Scientist: The target is epididymal-specific lipocalin-12: MRLLCGLWLWLSLLKVLQAQTPTPLPLPPPMQSFQGNQFQGEWFVLGLAGNSFRPEHRALLNAFTATFELSDDGRFEVWNAMTRGQHCDTWSYVLIPAAQPGQFTVDHGVEPGADREETRVVDSDYTQFALMLSRRHTSRLAVLRISLLGRSWLLPPGTLDQFICLGRAQGLSDDNIVFPDVTGWSPQASVC

The starting design is a 63-residue minibinder: SDDDFDDFMRRFFGMSPSRSRSRRSRERLESLREFYEETRESEEDPDDEAFKRLREYRRRFNS

Predicted starting complex, target first:
């Protein structure tokens, strides 16, 4: 179920004005009836947005993979890999089920400086796309990250617009959004 | 630079990436390589309708 971005933004603004108090825009809830077994496997990150992201960061990113493995206790191990020119970068973390299906807290293991972080699956059809939202609290600020995931580069119609609308609903501007590509990638430059 | 990328990863993702090669890392990177190759083949076909939409958004937001 998708809502036109303009209408959703107008309705959200109307609710804020009718409340007559300063109210931050609410985070979207996790999707209803989340099915972890269907979410397993390989996803490619095709879009990123966040309040700490700036246009000068666009050159640092290529599209990358995120692979979700469900364990017996309902946790996901998430393994990420990206190739940047001559470099291969990997990182991983664990998603621990939180209060609602599709909502998790994030365990970065022994990563230095890890703060409290939560993530949620906002919407997905499990076979083509997923939208995820993460929020990490440091001592000074909250870092918001929105991810558009695809099983391939083929996305359902309107999915890109849905991702952009989600970012705007969280107060992000176009400068906070990127669609990573493969610029600079070469089979010869990558020795992974 | 690697320092700039590492700083970005810490600020945006809250973690430092690893550059070591394990068997699991190689498997994920091989799948990614296949995905990159498919994407480059689609970029070489200007009439690929599915990829046209992604290119349009990348032009709007990346350039």
């Amino acid at each position: 179920m998708r809502l036109l971005c303009g209408l959703w933004l107008w309705l959200s603004l109307l609710k804020v004005l009718q409340a007559q108090t300063p109210t931050p825009l609410p985070l979207p809830p996790p999707m209803q009836s989340f099915q972890g077994n269907q979410f397993q496997g390989e996803w490619f990150v095709l879009g990123l947005a966040g309040n700490s992201f700036r246009p000068e960061h666009r050159a640092l990113l290529n599209a990358f993979t995120a692979t979700f493995e469900l364990s017996d206790d309902g946790r996901f191990e998430v393994w990420n890999a990206m190739t940047r020119g001559q470099h291969c970068d990997t990182w991983s973390y664990v998603l621990i089920p939180a209060a609602q299906p599709g909502q998790f807290t994030v365990d970065h293991g022994v990563e230095p400086g890890a703060d409290r972080e939560e993530t949620r699956v906002v919407d997905s059809d499990y076979t083509q796309f997923a939208l995820m939202l993460s929020r990490r609290h440091t001592s000074r600020l909250a870092v918001l990250r929105i991810s558009l995931l695809g099983r391939s580069w083929l996305l359902p119609p309107g999915t890109l617009d849905q991702f952009i609308c989600l970012g705007r609903a969280q107060g992000l501007s176009d400068d906070n959004i990127v669609f990573p590509d493969v610029t600079g990638w070469s089979p010869q430059a990558s020795v992974c | 630079s690697d320092d700039d990328f590492d700083d970005f990863m810490r600020r945006f993702f809250g973690m430092s990436p690893s550059r070591s090669r394990s068997r699991r890392s190689r498997e994920r990177l091989e799948s990614l390589r296949e995905f990159y190759e498919e994407t480059r083949e689609s970029e070489e076909d200007p009439d690929d309708e599915a990829f046209k939409r992604l290119r349009e958004y990348r032009r709007r937001f990346n350039s």

Where does it sit?

Colleague: The binder's first helix lays F8, F12 and F13 against a patch including target L48, F53 and L61. After a loop, its second helix reaches target F44, M82 and W153, and its third meets target L160 and F179. All structures and binding effects here are computed, and none has been tested experimentally.

Scientist: The first step swaps binder T to A at position 39 and A to S at 50. What happens?

Colleague: A large predicted gain, so this becomes the reference, the design to beat. In the second helix, A39 nestles against target W153 and V182, which threonine only grazed. In the third, S50 loosens its contact with target W153 and L154. A small nonpolar residue may fit better at 39, but neither swap is tested alone.

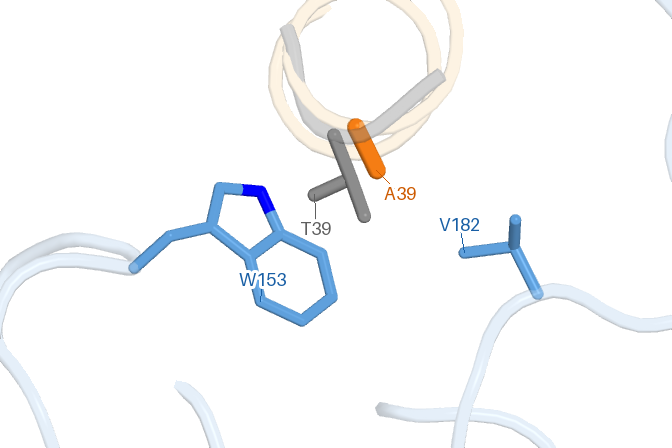
T to A at binder position 39 beside target W153 and V182, with the old side chain gray, the new orange and target residues blue. Throughout, dashed lines are the polar contacts of just the one model drawn; the discussion ignores those that don't recur across predictions.

Scientist: Next, R to S at 28, L to F at 29 and L to Y at 54?

Colleague: That comes out ahead in the prediction and becomes the reference. S28 gives up a hydrogen bond to target T67, while F29 extends leucine's contacts with target A81 and C88 to M82, T90 and C192. Y54 stays against target L160 and F179 and adds hydrogen bonds to the backbone of L46 and P180. Both rings plausibly help, tyrosine also offering a hydroxyl that leucine lacks.

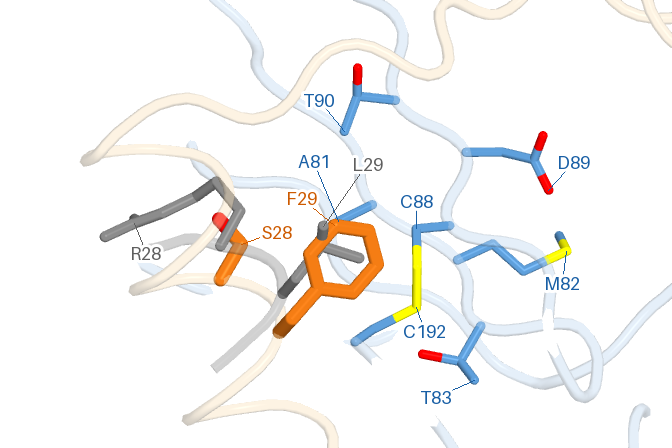
L to F at 29 and R to S at 28, near target A81, M82, C88, T90 and C192.

Scientist: What about R to K at 24, Y to A at 36 and S to A at 42?

Colleague: The prediction is level, so the reference stays. K24 keeps the salt bridge to target E69 and adds E77, and A42 still touches target W153. A36 loses a hydrogen bond to target A63's backbone and packing around V182, resting on W185 instead. The tyrosine seems dispensable, unless the other swaps compensate.

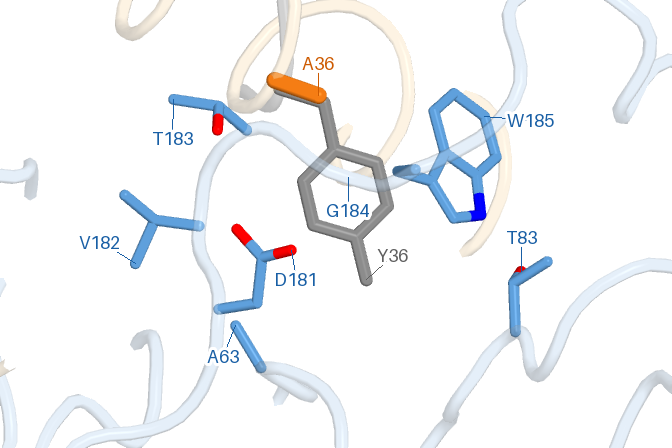
Y to A at 36, with target A63 and V182 through W185.

Scientist: And M to Y at 15 with Y to N at 36?

Colleague: It falls far behind in the prediction. In the loop, Y15 keeps methionine's contacts with target W91 and Y93 and adds H108. N36 loses tyrosine's contacts and only brushes target W185. Since alanine was tolerated at 36, losing that ring is an incomplete explanation. Polar asparagine or the bulkier Y15 could be responsible.

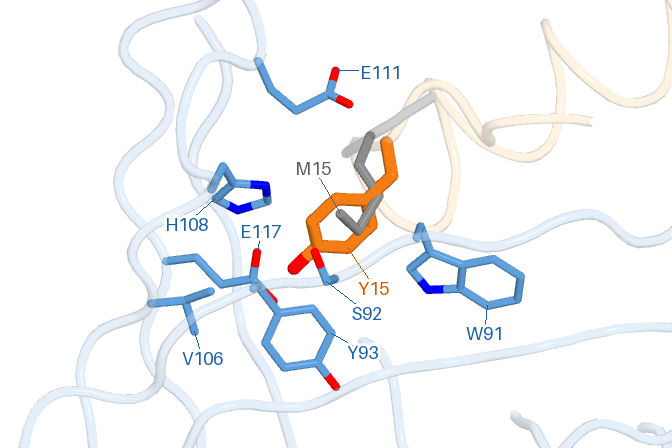
M to Y at 15, near target W91, Y93 and H108.

Scientist: Suppose F goes to W at 35 and A to R at 39?

Colleague: A large predicted loss. F35 touched target F44, L46, S152, W153 and V182, whereas tryptophan retains only W153. R39 has no lasting contact where alanine fitted closely. This nonpolar patch probably lacks room for one or both larger side chains.

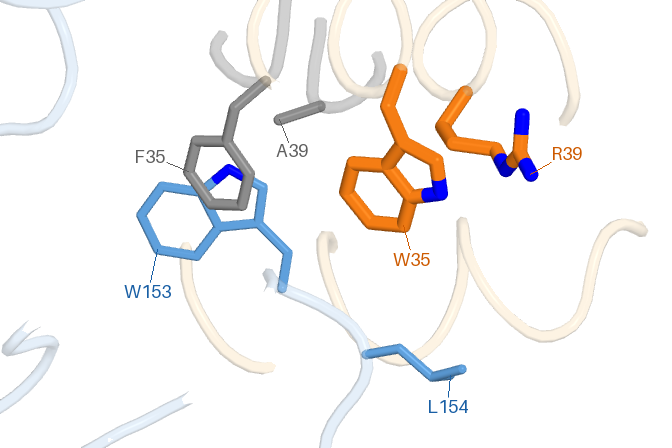
F to W at 35 and A to R at 39 near target W153 and L154, with the old binder overlaid on the new pose.

Scientist: How about F to M at 8 and F to D at 61?

Colleague: That comes out behind in the prediction. M8 keeps three of phenylalanine's partners but loses target F53. Near the binder's end, D61 forms a salt bridge with target R58 but abandons target I164, D174, I177 and F179. The charge pair apparently cannot replace the lost aromatic packing.

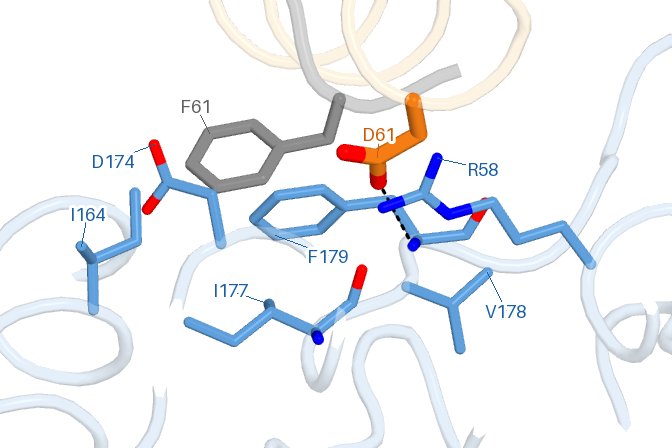
F to D at 61, with target R58, I164, D174, I177 and F179.

Scientist: Then D to Q at 4 and L to S at 32?

Colleague: The predicted loss is large. Position 4 skims target L60 either way. L32 sat against target F44, F64, T65 and M82, while serine makes only glancing contacts. Removing that hydrophobic bulk from the second helix is the likelier cause.

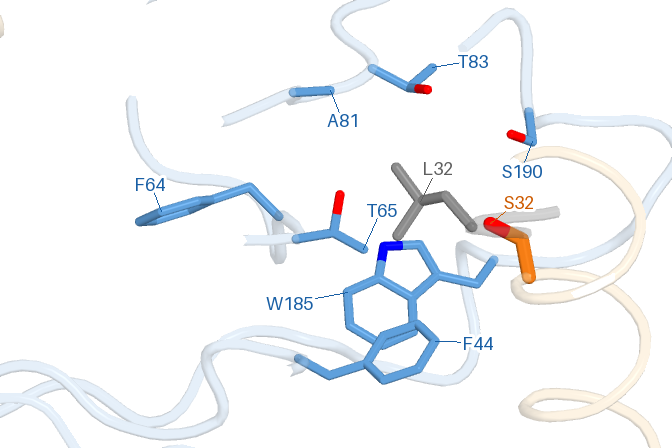
L to S at 32, near target F44, F64 and T65.

Scientist: What of M to S at 9 and R to T at 53?

Colleague: Essentially no predicted change. S9 lets go of target W91, and T53 mostly withdraws from target L160. Binder F13 picks up W91, which may offset the first loss.

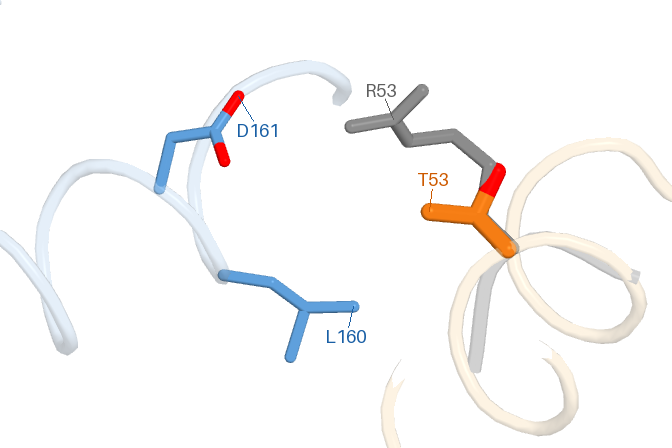
R to T at 53, beside target L160 and D161.

Scientist: Now F to W at 5, F to Y at 8 and S to K at 16?

Colleague: A predicted loss. W5 gains a hydrogen bond to target D89, Y8 keeps phenylalanine's partners, and position 16 stays peripheral. However, binder F12 and F13 both lose target L48, so the larger rings may displace the first helix.

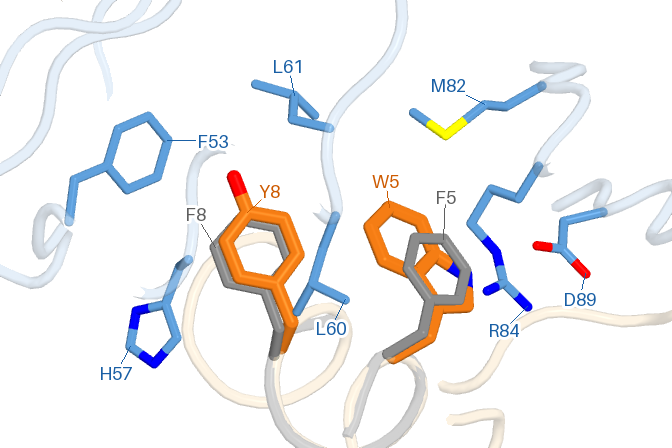
F to W at 5 and F to Y at 8, with target F53, H57, L60, L61, M82, R84 and D89.

Scientist: And R to K at both 21 and 33?

Colleague: The prediction hardly moves. The backbone partner for position 21's hydrogen bond shifts from target C192 to V191, and K33 settles against target W185. Both swaps preserve a flexible, positive side chain, which may be why little changes.

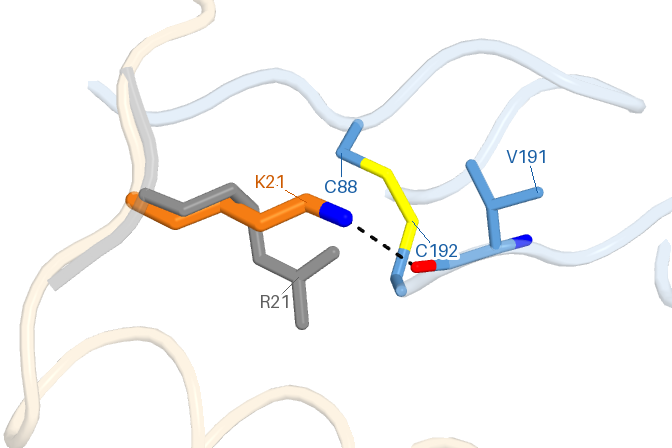
R to K at 21, near target C88, V191 and C192.

Scientist: What follows from R to S at 19 and A to V at 39?

Colleague: A predicted tie. S19 drops a salt bridge to target D89 but also escapes the like charge of target R84, so those effects may cancel. V39 still meets target W153 and V182. Valine resembles the original threonine in shape, hinting that nonpolar character matters here.

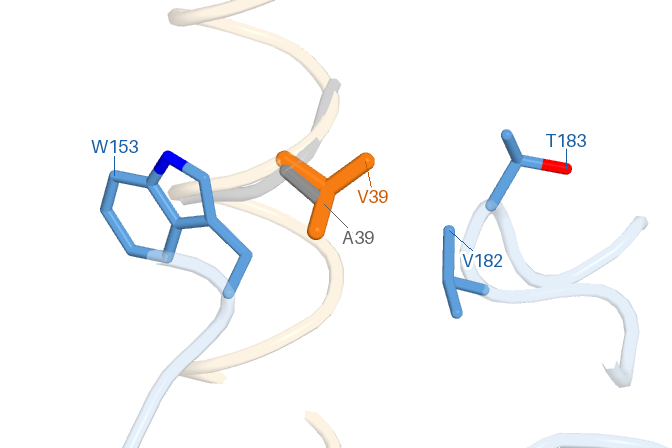
A to V at 39, with target W153, V182 and T183.

Scientist: How do F to Y at 5 and R to T at 40 fare?

Colleague: Far behind in the prediction. Y5 keeps target M82, R84 and D89, adds L60 and hydrogen-bonds to D89. T40 loses arginine's packing and hydrogen bond at target T183, and binder D2 loses its bond to target H87. Either swap could be responsible, though both replacements at 5 accompany losses despite a new hydrogen bond.

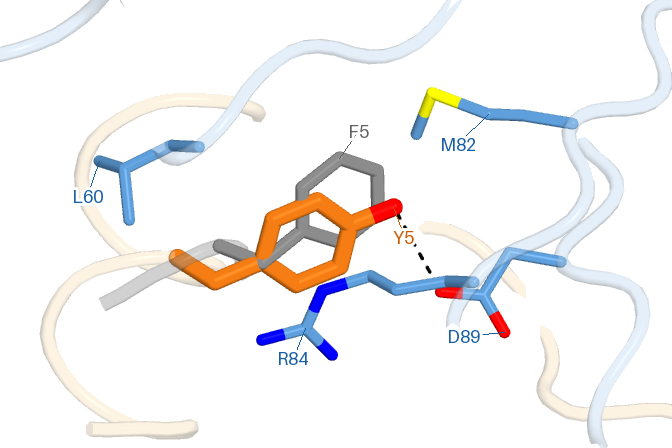
F to Y at 5, near target L60, M82, R84 and D89.

Scientist: Next, R to D at 11 and E to R at 56?

Colleague: This comes out ahead in the prediction and becomes the reference. Position 11 keeps its backbone hydrogen bond to target R136, and 56 has no stable partner before or after. Binder G14 gains a backbone bond to target H108, and binder E37 meets target W185. A negative charge may suit the neighborhood of R136, but no salt bridge appears, so the contacts leave the gain largely unexplained.

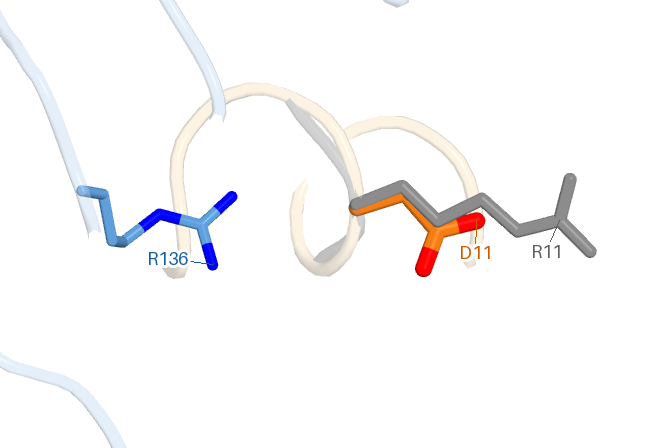
R to D at 11, beside target R136.

Scientist: What about F to S at 12 and R to Y at 24?

Colleague: It drops behind in the prediction. S12 hydrogen-bonds to target S52 but surrenders packing on L48, A49, G50 and R145. Y24 loses the salt bridges to target E69 and E77 and the contact with W79. Both the ring and the charge could matter.

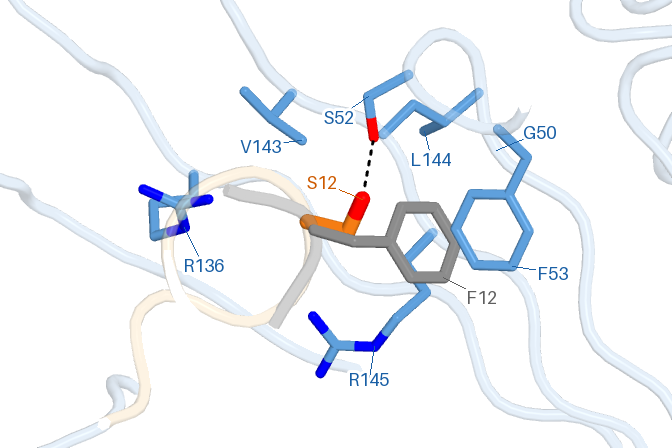
F to S at 12, with target G50, S52, F53 and R145.

Scientist: And D to E at 4 with R to P at 21?

Colleague: No real predicted difference. The longer E4 reaches target L60 more fully, while position 21 has no persistent contact in either design. Both look like tolerant edge positions.

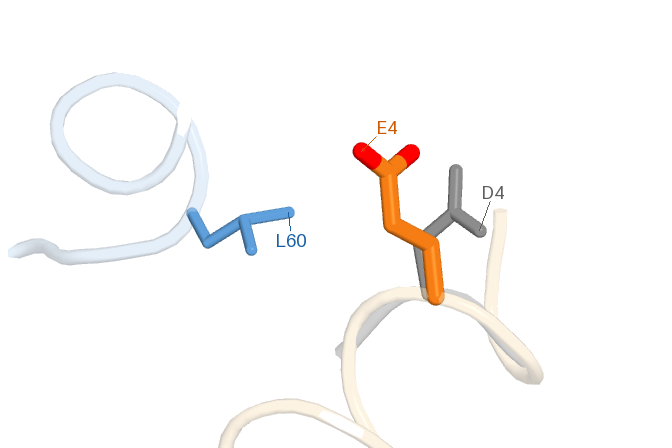
D to E at 4, beside target L60.

Scientist: Which design is best overall?

Colleague: The reference from step thirteen, far ahead of the start in the prediction, with a confidently modeled interface. It carries S28, F29, A39, S50, Y54, D11 and R56: SDDDFDDFMRDFFGMSPSRSRSRRSRESFESLREFYEEARESEEDPDDESFKRYRRYRRRFNS

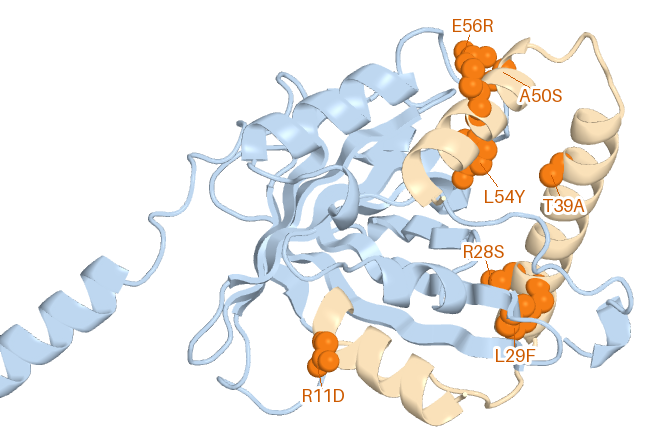
The final complex, with the target pale blue, the binder pale orange and side chains changed from the start as orange spheres.

Scientist: So what does this target want?

Colleague: The predictions favor hydrophobic packing along all three binder helices, though grouped swaps blur individual credit. In the first, keep phenylalanines at 5, 8 and 12, facing target M82, L60 and L48 respectively. In the second, they favor F29 near target C88, L32 and F35 against target F44, and a small nonpolar residue at 39 beside target W153. In the third, they favor Y54 bonding to the target backbone and F61 against target I164 and F179.

Keep a positive residue at 24 for target E69 and E77, retain D11 with R56, and be cautious about replacing M15 or R40. Avoid enlarging the phenylalanines, crowding position 39, or trading hydrophobic anchors for small polar residues, even when a new hydrogen bond or salt bridge appears.